# Antibody replacements against a Chryseobacterium membrane-binding protein

The target is a membrane-binding protein from Chryseobacterium.

Target sequence: MALKIKESELTCNRLDGGGVPIYYHNGSLFTGLVLRYYDTGELFCEEEYKEGYQEGWFRSYHKNGKKYTEYKAHNNVEYDGTYKKWDENGNLMASF

Starting antibody Fv, numbered sequentially along each chain: VH: QVQLQESGPGLVKPSQTLSLTCSFSGFTFTTSRISVGWIRQPSGKGLEWLAYINYYDEKSYNPSLKSRLTISKDTSKNQVSLKITSVTAADTAVYFCARSYDGVVPYWGQGTLVTVSS VL: DIQMTQSTSSLSASVGDRVTITCRASQRITKRLAWYQQKPGKAVKLLIYYASSLLSGVPSRFSGSGSGTDYTLTISSLQQEDFATYFCQQNFDDPLTFGQGTKLEIK

Modelled complex:
């Protein structure tokens, strides 16, 4: 079962070659789901990690809980054709 | 190795358009969360974010300056450009190219001084 | 816009001192705060992001803390190379904004 943790519980001791954070948890490269929140408490985003690198889906949300953005990544690199962005009413604004 | 190099005119007359170019190497836009943009610093003053542009040409501008700013990129040349219209003495500053991830800026150029003077 | 305030513009200290630099945000920023070091003639250097995460290669004498609106950068034992200007910056919301800077000078 994938570990779910808040970004504030991770440490980042280094950046990859493109300057993207590589995350650790308790001294080990992190595998699991990272959660971030708006200052008012609503879920802002969910990001899948494997061995410290982004691996799988990034999904973010408006404060009202509707989808904001998503994309899929492998080793911190975003796949072509997976990026989508929606407005607060659920209308698709961008797709790449 | 990430490198950012600013190129600018040095001197610009009031009311003209200031054009800046950032040439970068050592990274590509690999995710929509990577942006390249511009931060400036007037002599002896604080830092002011101007604009950045991401993988998908999504642009973000400082609202107080938005009407005068245009950012663009040319990924085939590894360049990001900024134009500032109708410049005044208040636009005199060192201009930094900056590469960010989620608004955190691990990589900065050395900066280029632009002076607005008659 | 989120205002970032560094109430101390200049701070004098000696090598070996413990130095604390403060930064206040005009609203809660959920630890989306970075610290930068600027020296004349050198590129601006990121030290700390997400309030307390120390970037690889930054000496362990640097640390960051805080939450909500109040944040601090601490240098536990000041070295000669640490005399510089330090800026905080929020990355919570656009426009990205910086504190006015705190210049750390030799006493």
């Amino acid at each position: 079962m994938a570990l779910k943790i808040k970004e504030s519980e991770l440490t980042c001791n280094r950046l990859d070659g493109g300057g993207v954070p590589i995350y650790y948890h308790n001294g080990s490269l992190f595998t699991g789901l990272v959660l971030r929140y708006y200052d008012t408490g609503e879920l802002f985003c969910e990001e899948e990690y494997k061995e410290g690198y982004q691996e799988g889906w990034f999904r973010s949300y408006h404060k009202n809980g509707k989808k904001y953005t998503e994309y899929k990544a492998h080793n911190n690199v975003e796949y072509d054709g997976t990026y989508k962005k929606w407005d607060e009413n659920g209308n698709l604004m961008a797709s790449f | 190795q990430v490198q950012l190099q600013e190129s600018g005119p040095g001197l610009v007359k009031p009311s003209q358009t200031l054009s800046l170019t950032c040439s970068f190497s050592g990274f590509t836009f690999t995710t929509s969360r990577i942006s390249v943009g511009w931060i400036r610093q007037p002599s002896g003053k604080g830092l002011e974010w101007l604009a950045y542009i991401n993988y998908y040409d999504e642009k973000s501008y400082n609202p107080s300056l938005k009407s005068r700013l245009t950012i663009s990129k040319d990924t085939s040349k590894n360049q990001v450009s900024l134009k500032i219209t109708s410049v005044t003495a208040a636009d005199t500053a060192v201009y930094f190219c900056a590469r960010s991830y989620d608004g955190v800026v691990p990589y900065w150029g050395q900066g280029t001084l632009v002076t607005v003077s008659s | 816009d989120i205002q970032m305030t560094q109430s101390t513009s200049s701070l004098s200290a000696s090598v070996g001192d413990r130095v604390t630099i403060t930064c206040r945000a005009s609203q809660r920023i959920t630890k989306r705060l970075a610290w930068y070091q600027q020296k004349p003639g050198k590129a601006v250097k990121l030290l700390i992001y997400y309030a307390s995460s120390l970037l690889s290669g930054v000496p362990s004498r640097f640390s960051g803390s805080g939450s909500g609106t109040d944040y601090t950068l601490t240098i536990s034992s000041l070295q000669q190379e640490d005399f510089a200007t330090y800026f905080c910056q929020q990355n919570f919301d656009d426009p990205l904004t910086f504190g006015q800077g705190t210049k750390l000078e030799i006493k």

All structures and binding changes here are computed predictions, unconfirmed by measurement.

## Around target Leu15 and Val20

Trial 1. In the starting template, heavy-chain Ile34 touches target Val20, while light-chain Tyr49 and Leu55 touch target Cys12 and Leu15. What follows from changing Ile34 to Leu, Tyr49 to Arg and Leu55 to Gln?

Prediction: The variant ranks about level, so the template stays. Leu34 and Gln55 keep their packing partners, which may explain the tolerance, although Arg49 loses a hydrogen bond to the target Cys12 backbone.

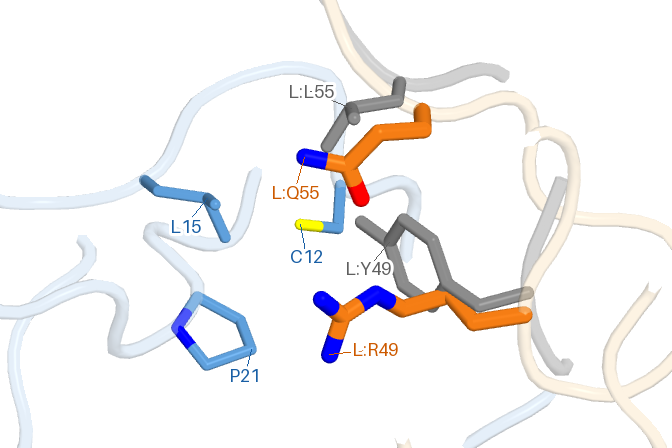
Light-chain Tyr49 to Arg and Leu55 to Gln near target Cys12, Leu15 and Pro21, with old side chains gray, new ones orange and target residues blue. Only one of the repeated predictions is pictured each time, with dashes for its possible hydrogen bonds; only those that persist from model to model count as bonds in the text.

## Around target Glu47, Tyr71 and Glu78

Trial 2. Heavy-chain Arg33 forms a salt bridge with target Glu47 and lies against Phe58 and Tyr71, while heavy-chain Tyr107 touches target Gly19. How do Arg33 to Tyr and Tyr107 to Thr fare?

Prediction: Predicted affinity is far lower, and both are dropped. The variant cannot be placed reliably on the target. Losing the salt bridge is a plausible cause, though neither replacement is tested alone.

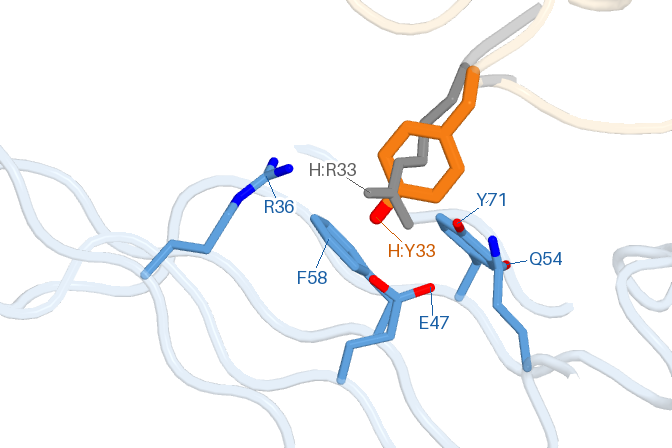
Heavy-chain Arg33 to Tyr, overlaid on the template's pose, near target Glu47, Phe58 and Tyr71.

Trial 3. Heavy-chain Tyr101 touches target Val20, Pro21 and Gln54, and light-chain Arg32 sits near target Arg36. What if Tyr101 to Leu and Arg32 to Gln accompany a change of the salt-bridging heavy-chain Arg33 to Trp?

Prediction: This is a far poorer predicted binder, and the template stays. Again no reliable pose emerges. Both trials that remove Arg33 fare badly, suggesting that an aromatic ring cannot stand in for its charge.

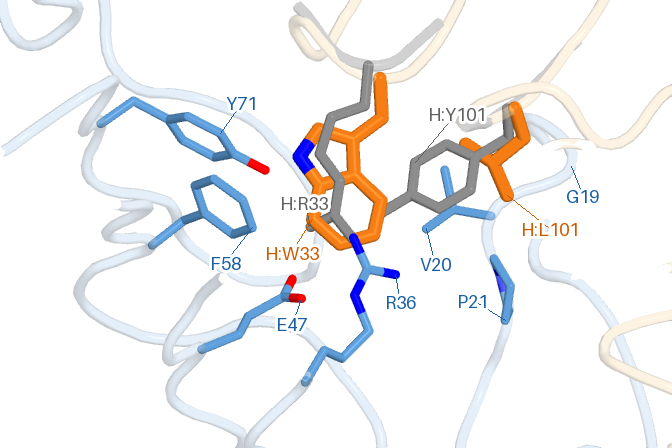
Heavy-chain Arg33 to Trp and Tyr101 to Leu, overlaid on the template's pose, near target Val20, Pro21, Glu47 and Tyr71.

Trial 4. Heavy-chain Thr30 and Thr31 hydrogen-bond to target Glu78, and light-chain Thr30 touches target Asp39. What comes of heavy-chain Thr30 to Ser and Thr31 to Ser with light-chain Thr30 to Asp?

Prediction: The rank is essentially unchanged, and nothing is carried forward. Ser30 keeps its bond, which runs between backbones and so needs no particular side chain. Ser31 and Asp30 only graze the target, suggesting that the lost contacts matter little in this template.

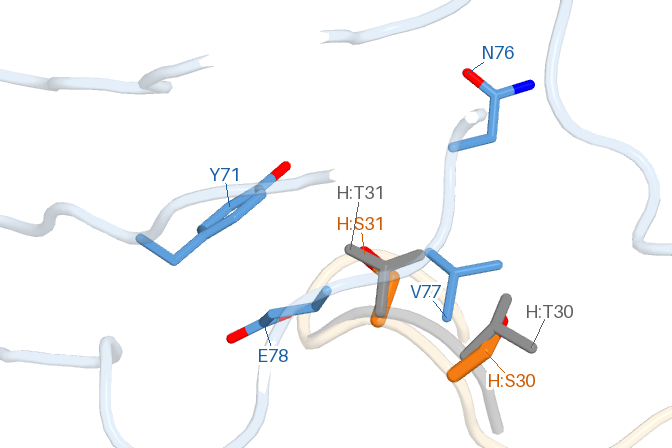
Heavy-chain Thr30 to Ser and Thr31 to Ser near target Tyr71, Val77 and Glu78.

## Around target Cys12 and Arg36

Trial 5. Light-chain Tyr49 hydrogen-bonds to the target Cys12 backbone, and light-chain Phe92 rests on target Asp39. What do Tyr49 to Phe and Phe92 to Leu do?

Prediction: The pair is predicted to stabilize the complex and enters the template. Phe49 loses the bond but packs against target Cys12 and Leu15, while Leu92 makes no lasting contact. Nonpolar packing may help, as may removing a ring from beside a carboxylate.

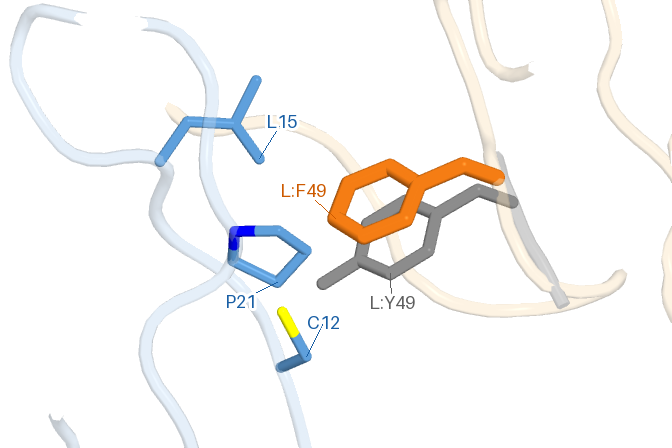
Light-chain Tyr49 to Phe near target Cys12, Leu15 and Pro21.

Trial 6. Heavy-chain Tyr55 has no consistent partner in this template, while light-chain Arg32 forms a salt bridge with target Glu7 close to target Arg36. How do Tyr55 to Lys and Arg32 to Met compare?

Prediction: The variant ranks higher and becomes the template. Lys55 brushes target Glu78 and Asp80, and Met32 brushes target Phe44. Relief of repulsion between arginines may outweigh the lost bridge, and lysine may suit its acidic neighbors.

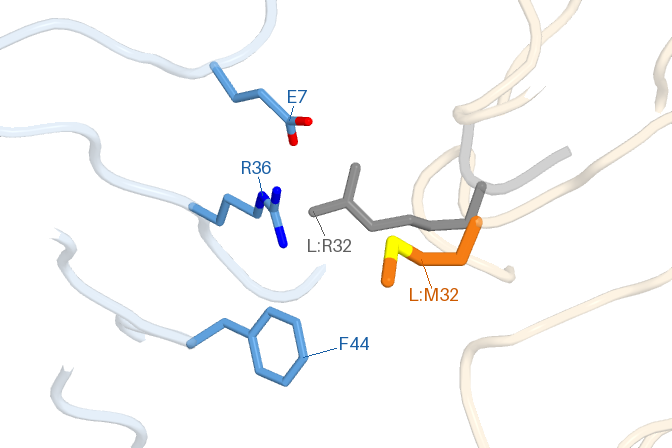
Light-chain Arg32 to Met near target Glu7, Arg36 and Phe44.

## The heavy-chain loops

Trial 7. Heavy-chain Arg99 hydrogen-bonds to the target Gly18 backbone, and heavy-chain Ile34 and Tyr107 skim the same loop. What results from Ile34 to Thr, Arg99 to Tyr and Tyr107 to Phe?

Prediction: Predicted affinity is similar, so the template stands. Thr34 loses contact and Phe107 still skims the loop. Tyr99 keeps the backbone bond, suggesting that a neutral donor can serve here.

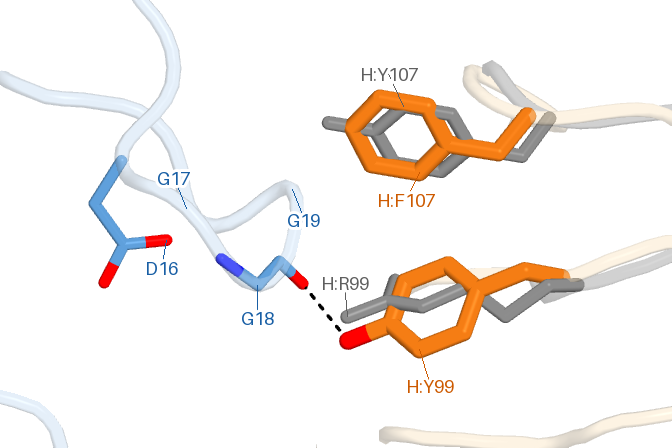
Heavy-chain Arg99 to Tyr and Tyr107 to Phe near target Gly17, Gly18 and Gly19.

Trial 8. Heavy-chain Glu58 forms a salt bridge with target Lys85, hydrogen-bonds to target Tyr83 and touches target Phe96. Heavy-chain Thr30 and Lys55 lie by target Glu78. What about Thr30 to Ile, Lys55 to Gln and Glu58 to Thr?

Prediction: The variant ranks far lower and is set aside. Ile30 keeps its backbone bond and adds contact with target Asn76, and Gln55 remains peripheral. The short, neutral Thr58 loses all of glutamate's contacts, making it the likeliest cause, though it is not isolated.

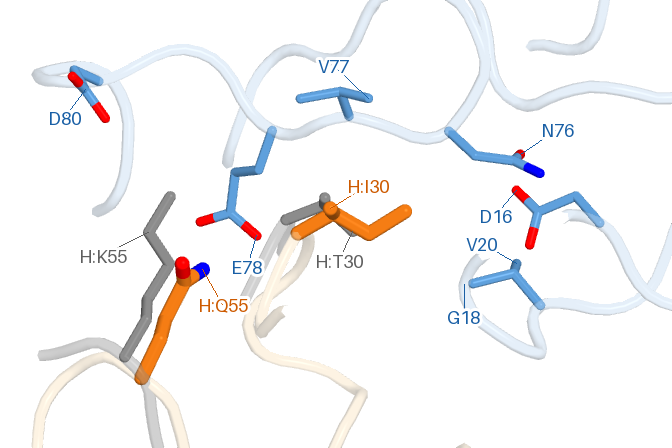
Heavy-chain Thr30 to Ile and Lys55 to Gln near target Asn76, Val77, Glu78 and Asp80.

Trial 9. Heavy-chain Thr31 hydrogen-bonds to target Tyr71 and Glu78, heavy-chain Tyr101 covers target Val20 and Pro21, and light-chain Arg28 forms a salt bridge with target Asp39. How do Thr31 to Tyr, Tyr101 to Leu and Arg28 to Trp fare?

Prediction: Together they are predicted to destabilize the complex greatly, and none is kept. Tyr31 reaches target Val20, Gln54 and Asn76 but loses Glu78, Leu101 retains its packing partners, and Trp28 touches Asp39 without a charge to pair with it. The lost polar interactions may outweigh the added contacts.

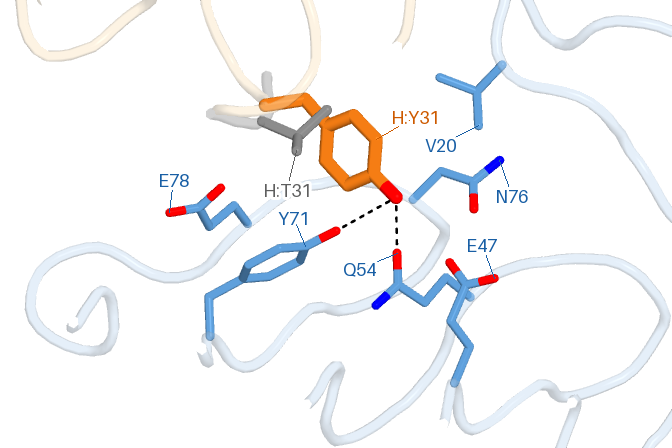
Heavy-chain Thr31 to Tyr near target Val20, Gln54, Tyr71 and Glu78.

## The target loop from Cys12 to Leu15

Trial 10. Heavy-chain Pro106 touches target Leu15, light-chain Phe49 touches target Cys12, and light-chain Lys31 has no regular partner. What follows from Pro106 to Ile, Lys31 to Arg and Phe49 to Tyr?

Prediction: The result is a better predicted binder and the new template. Ile106 only grazes target Leu15 and Gly19, Arg31 finds no partner, and Tyr49 stays against Cys12. These contacts do not explain the gain.

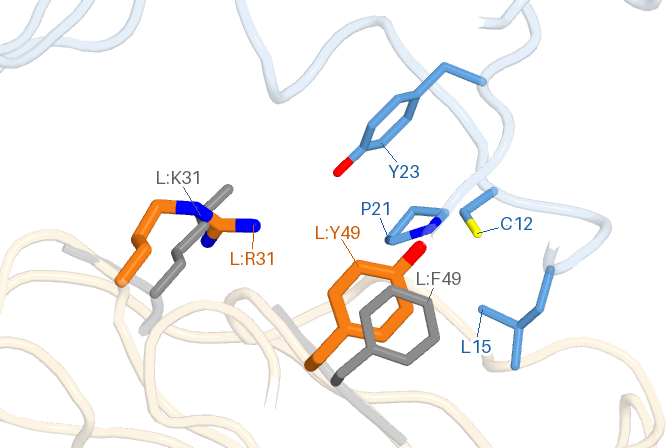
Light-chain Phe49 to Tyr and Lys31 to Arg, shown with target Cys12, Leu15, Pro21 and Tyr23.

Trial 11. Light-chain Tyr50 lies against target Glu7 and Arg36, and light-chain Ser56 hydrogen-bonds to the target Asn13 backbone. What do Tyr50 to Trp and Ser56 to Lys do?

Prediction: The rank barely moves, and the template stays. Trp50 keeps both partners. Lys56 bonds to Asn13 through its backbone and leans on target Arg14, where like charges may cancel any packing benefit.

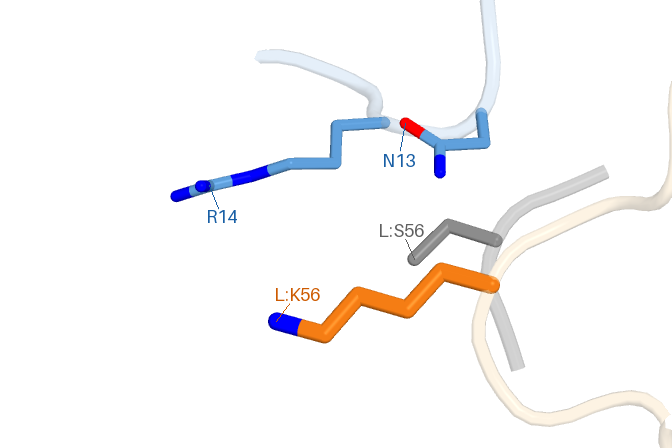
Light-chain Ser56 to Lys near target Asn13 and Arg14.

## Around target Asp39 and Glu78

Trial 12. Heavy-chain Thr31 bonds to target Tyr71 and Glu78, while light-chain Thr30 now touches target Tyr38 and hydrogen-bonds to target Asp39. How do Thr31 to Ser and Thr30 to Asp fare here?

Prediction: Predicted affinity is lower, and both are dropped. Ser31 loses its hydrogen bonds, and Asp30 keeps a bond to Asp39 but brings like charges together. Both replacements are tolerated in trial 4, so the cost may depend on the closer contacts of this template.

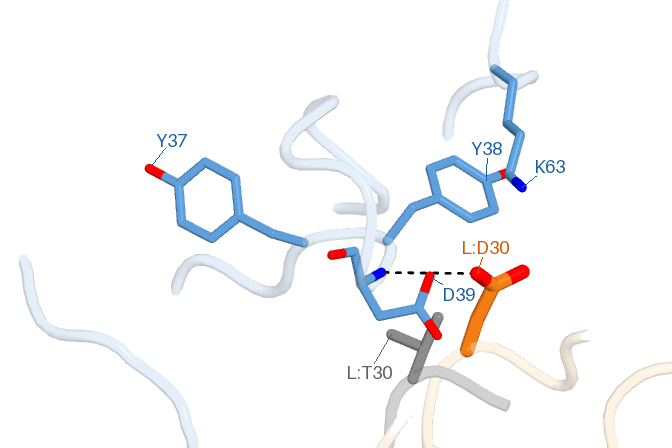
Light-chain Thr30 to Asp near target Tyr37, Tyr38 and Asp39.

Trial 13. Heavy-chain Thr30 rests on target Val77 and bonds to the target Glu78 backbone. What if heavy-chain Thr30 to Pro accompanies light-chain Thr30 to Asp, beside target Asp39?

Prediction: The variant ranks lower and is not kept. Pro30 retains the backbone bond but loses Val77, and heavy-chain Thr31 loses its bond to Glu78. Asp30 again sits by Asp39, so repulsion may contribute to both this decline and the previous one.

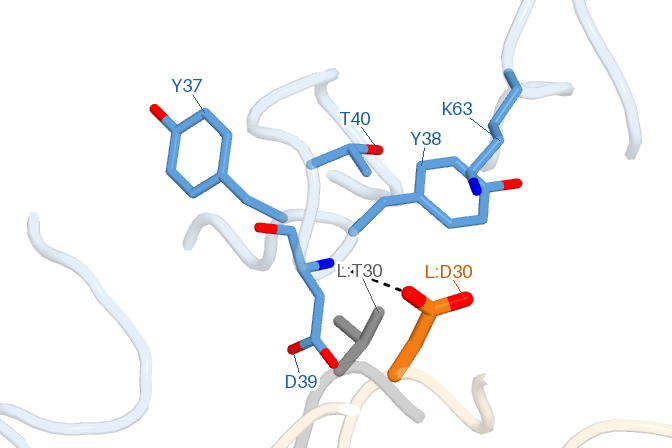
Light-chain Thr30 to Asp near target Tyr38, Asp39 and Thr40.

## In and beside light-chain CDR2

Trial 14. Light-chain Tyr49 packs against target Cys12, which light-chain Leu54 only brushes. What comes of Tyr49 to Gly and Leu54 to Ala?

Prediction: This is a poorer predicted binder, so the template holds. The pose shifts, and Ala54 forms backbone bonds with target Asn13 and Leu15. Gly49 loses Cys12, but so does the tolerated Arg49 of trial 1, so lost bulk is a likelier cause than that contact alone.

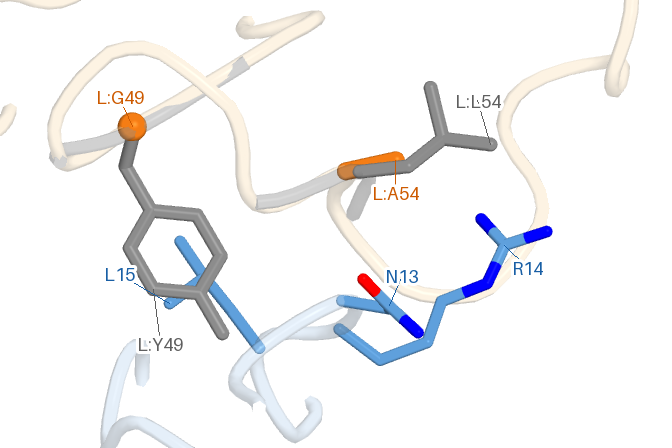
Light-chain Leu54 to Ala and Tyr49 to Gly near target Asn13, Arg14 and Leu15, with the template overlaid on the new pose.

Trial 15. Light-chain Tyr50 touches target Glu7 and Arg36, and light-chain Ser56 bonds to target Asn13. How do Tyr50 to Phe and Ser56 to Ala compare?

Prediction: Predicted affinity is about the same, and the template stays. Phe50 still touches Glu7, and Ala56 rests against Asn13, suggesting that neither hydroxyl is essential.

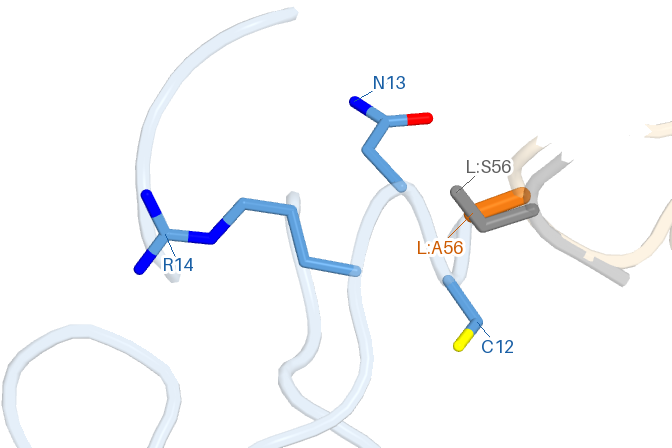
Light-chain Ser56 to Ala near target Cys12, Asn13 and Arg14.

## The whole interface

The best design is the template from trial 10, which ranks far higher than the start. It carries heavy-chain Tyr55 to Lys and Pro106 to Ile, with light-chain Lys31 to Arg, Arg32 to Met and Phe92 to Leu.

Its sequence: VH: QVQLQESGPGLVKPSQTLSLTCSFSGFTFTTSRISVGWIRQPSGKGLEWLAYINKYDEKSYNPSLKSRLTISKDTSKNQVSLKITSVTAADTAVYFCARSYDGVVIYWGQGTLVTVSS VL: DIQMTQSTSSLSASVGDRVTITCRASQRITRMLAWYQQKPGKAVKLLIYYASSLLSGVPSRFSGSGSGTDYTLTISSLQQEDFATYFCQQNLDDPLTFGQGTKLEIK

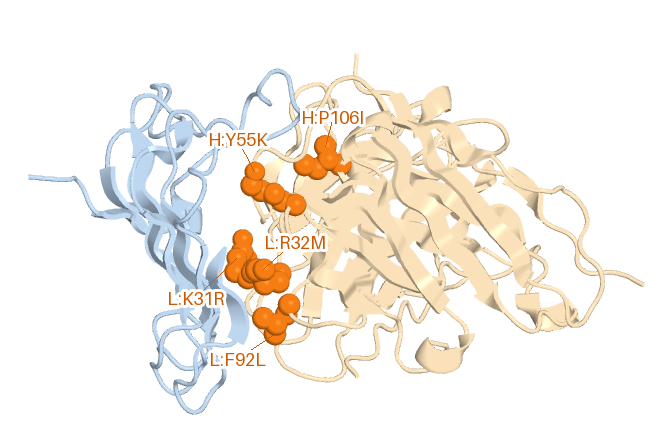
The final complex, with the target pale blue, the binder pale orange and side chains that differ from the start as orange spheres.

In the heavy chain, the predictions favor complementary charges beside aromatic surfaces: Arg33 facing target Glu47, and Glu58 facing target Lys85. They also favor keeping the hydroxyls of heavy-chain Thr31, Ser32 and Tyr56 around target Glu78, and heavy-chain Tyr101 over target Val20 and Pro21, although Ser32 and Tyr56 are never varied.

In the light chain, they favor a large side chain at 49, an aromatic ring at 50, neutral Met32 near target Phe44, and neutral, polar Thr30 beside target Asp39. Since every trial combines replacements, these preferences are inferences. The predictions weigh against removing either heavy-chain salt bridge, trading polar partners for bulk, and placing like charges against target Arg36 or Asp39.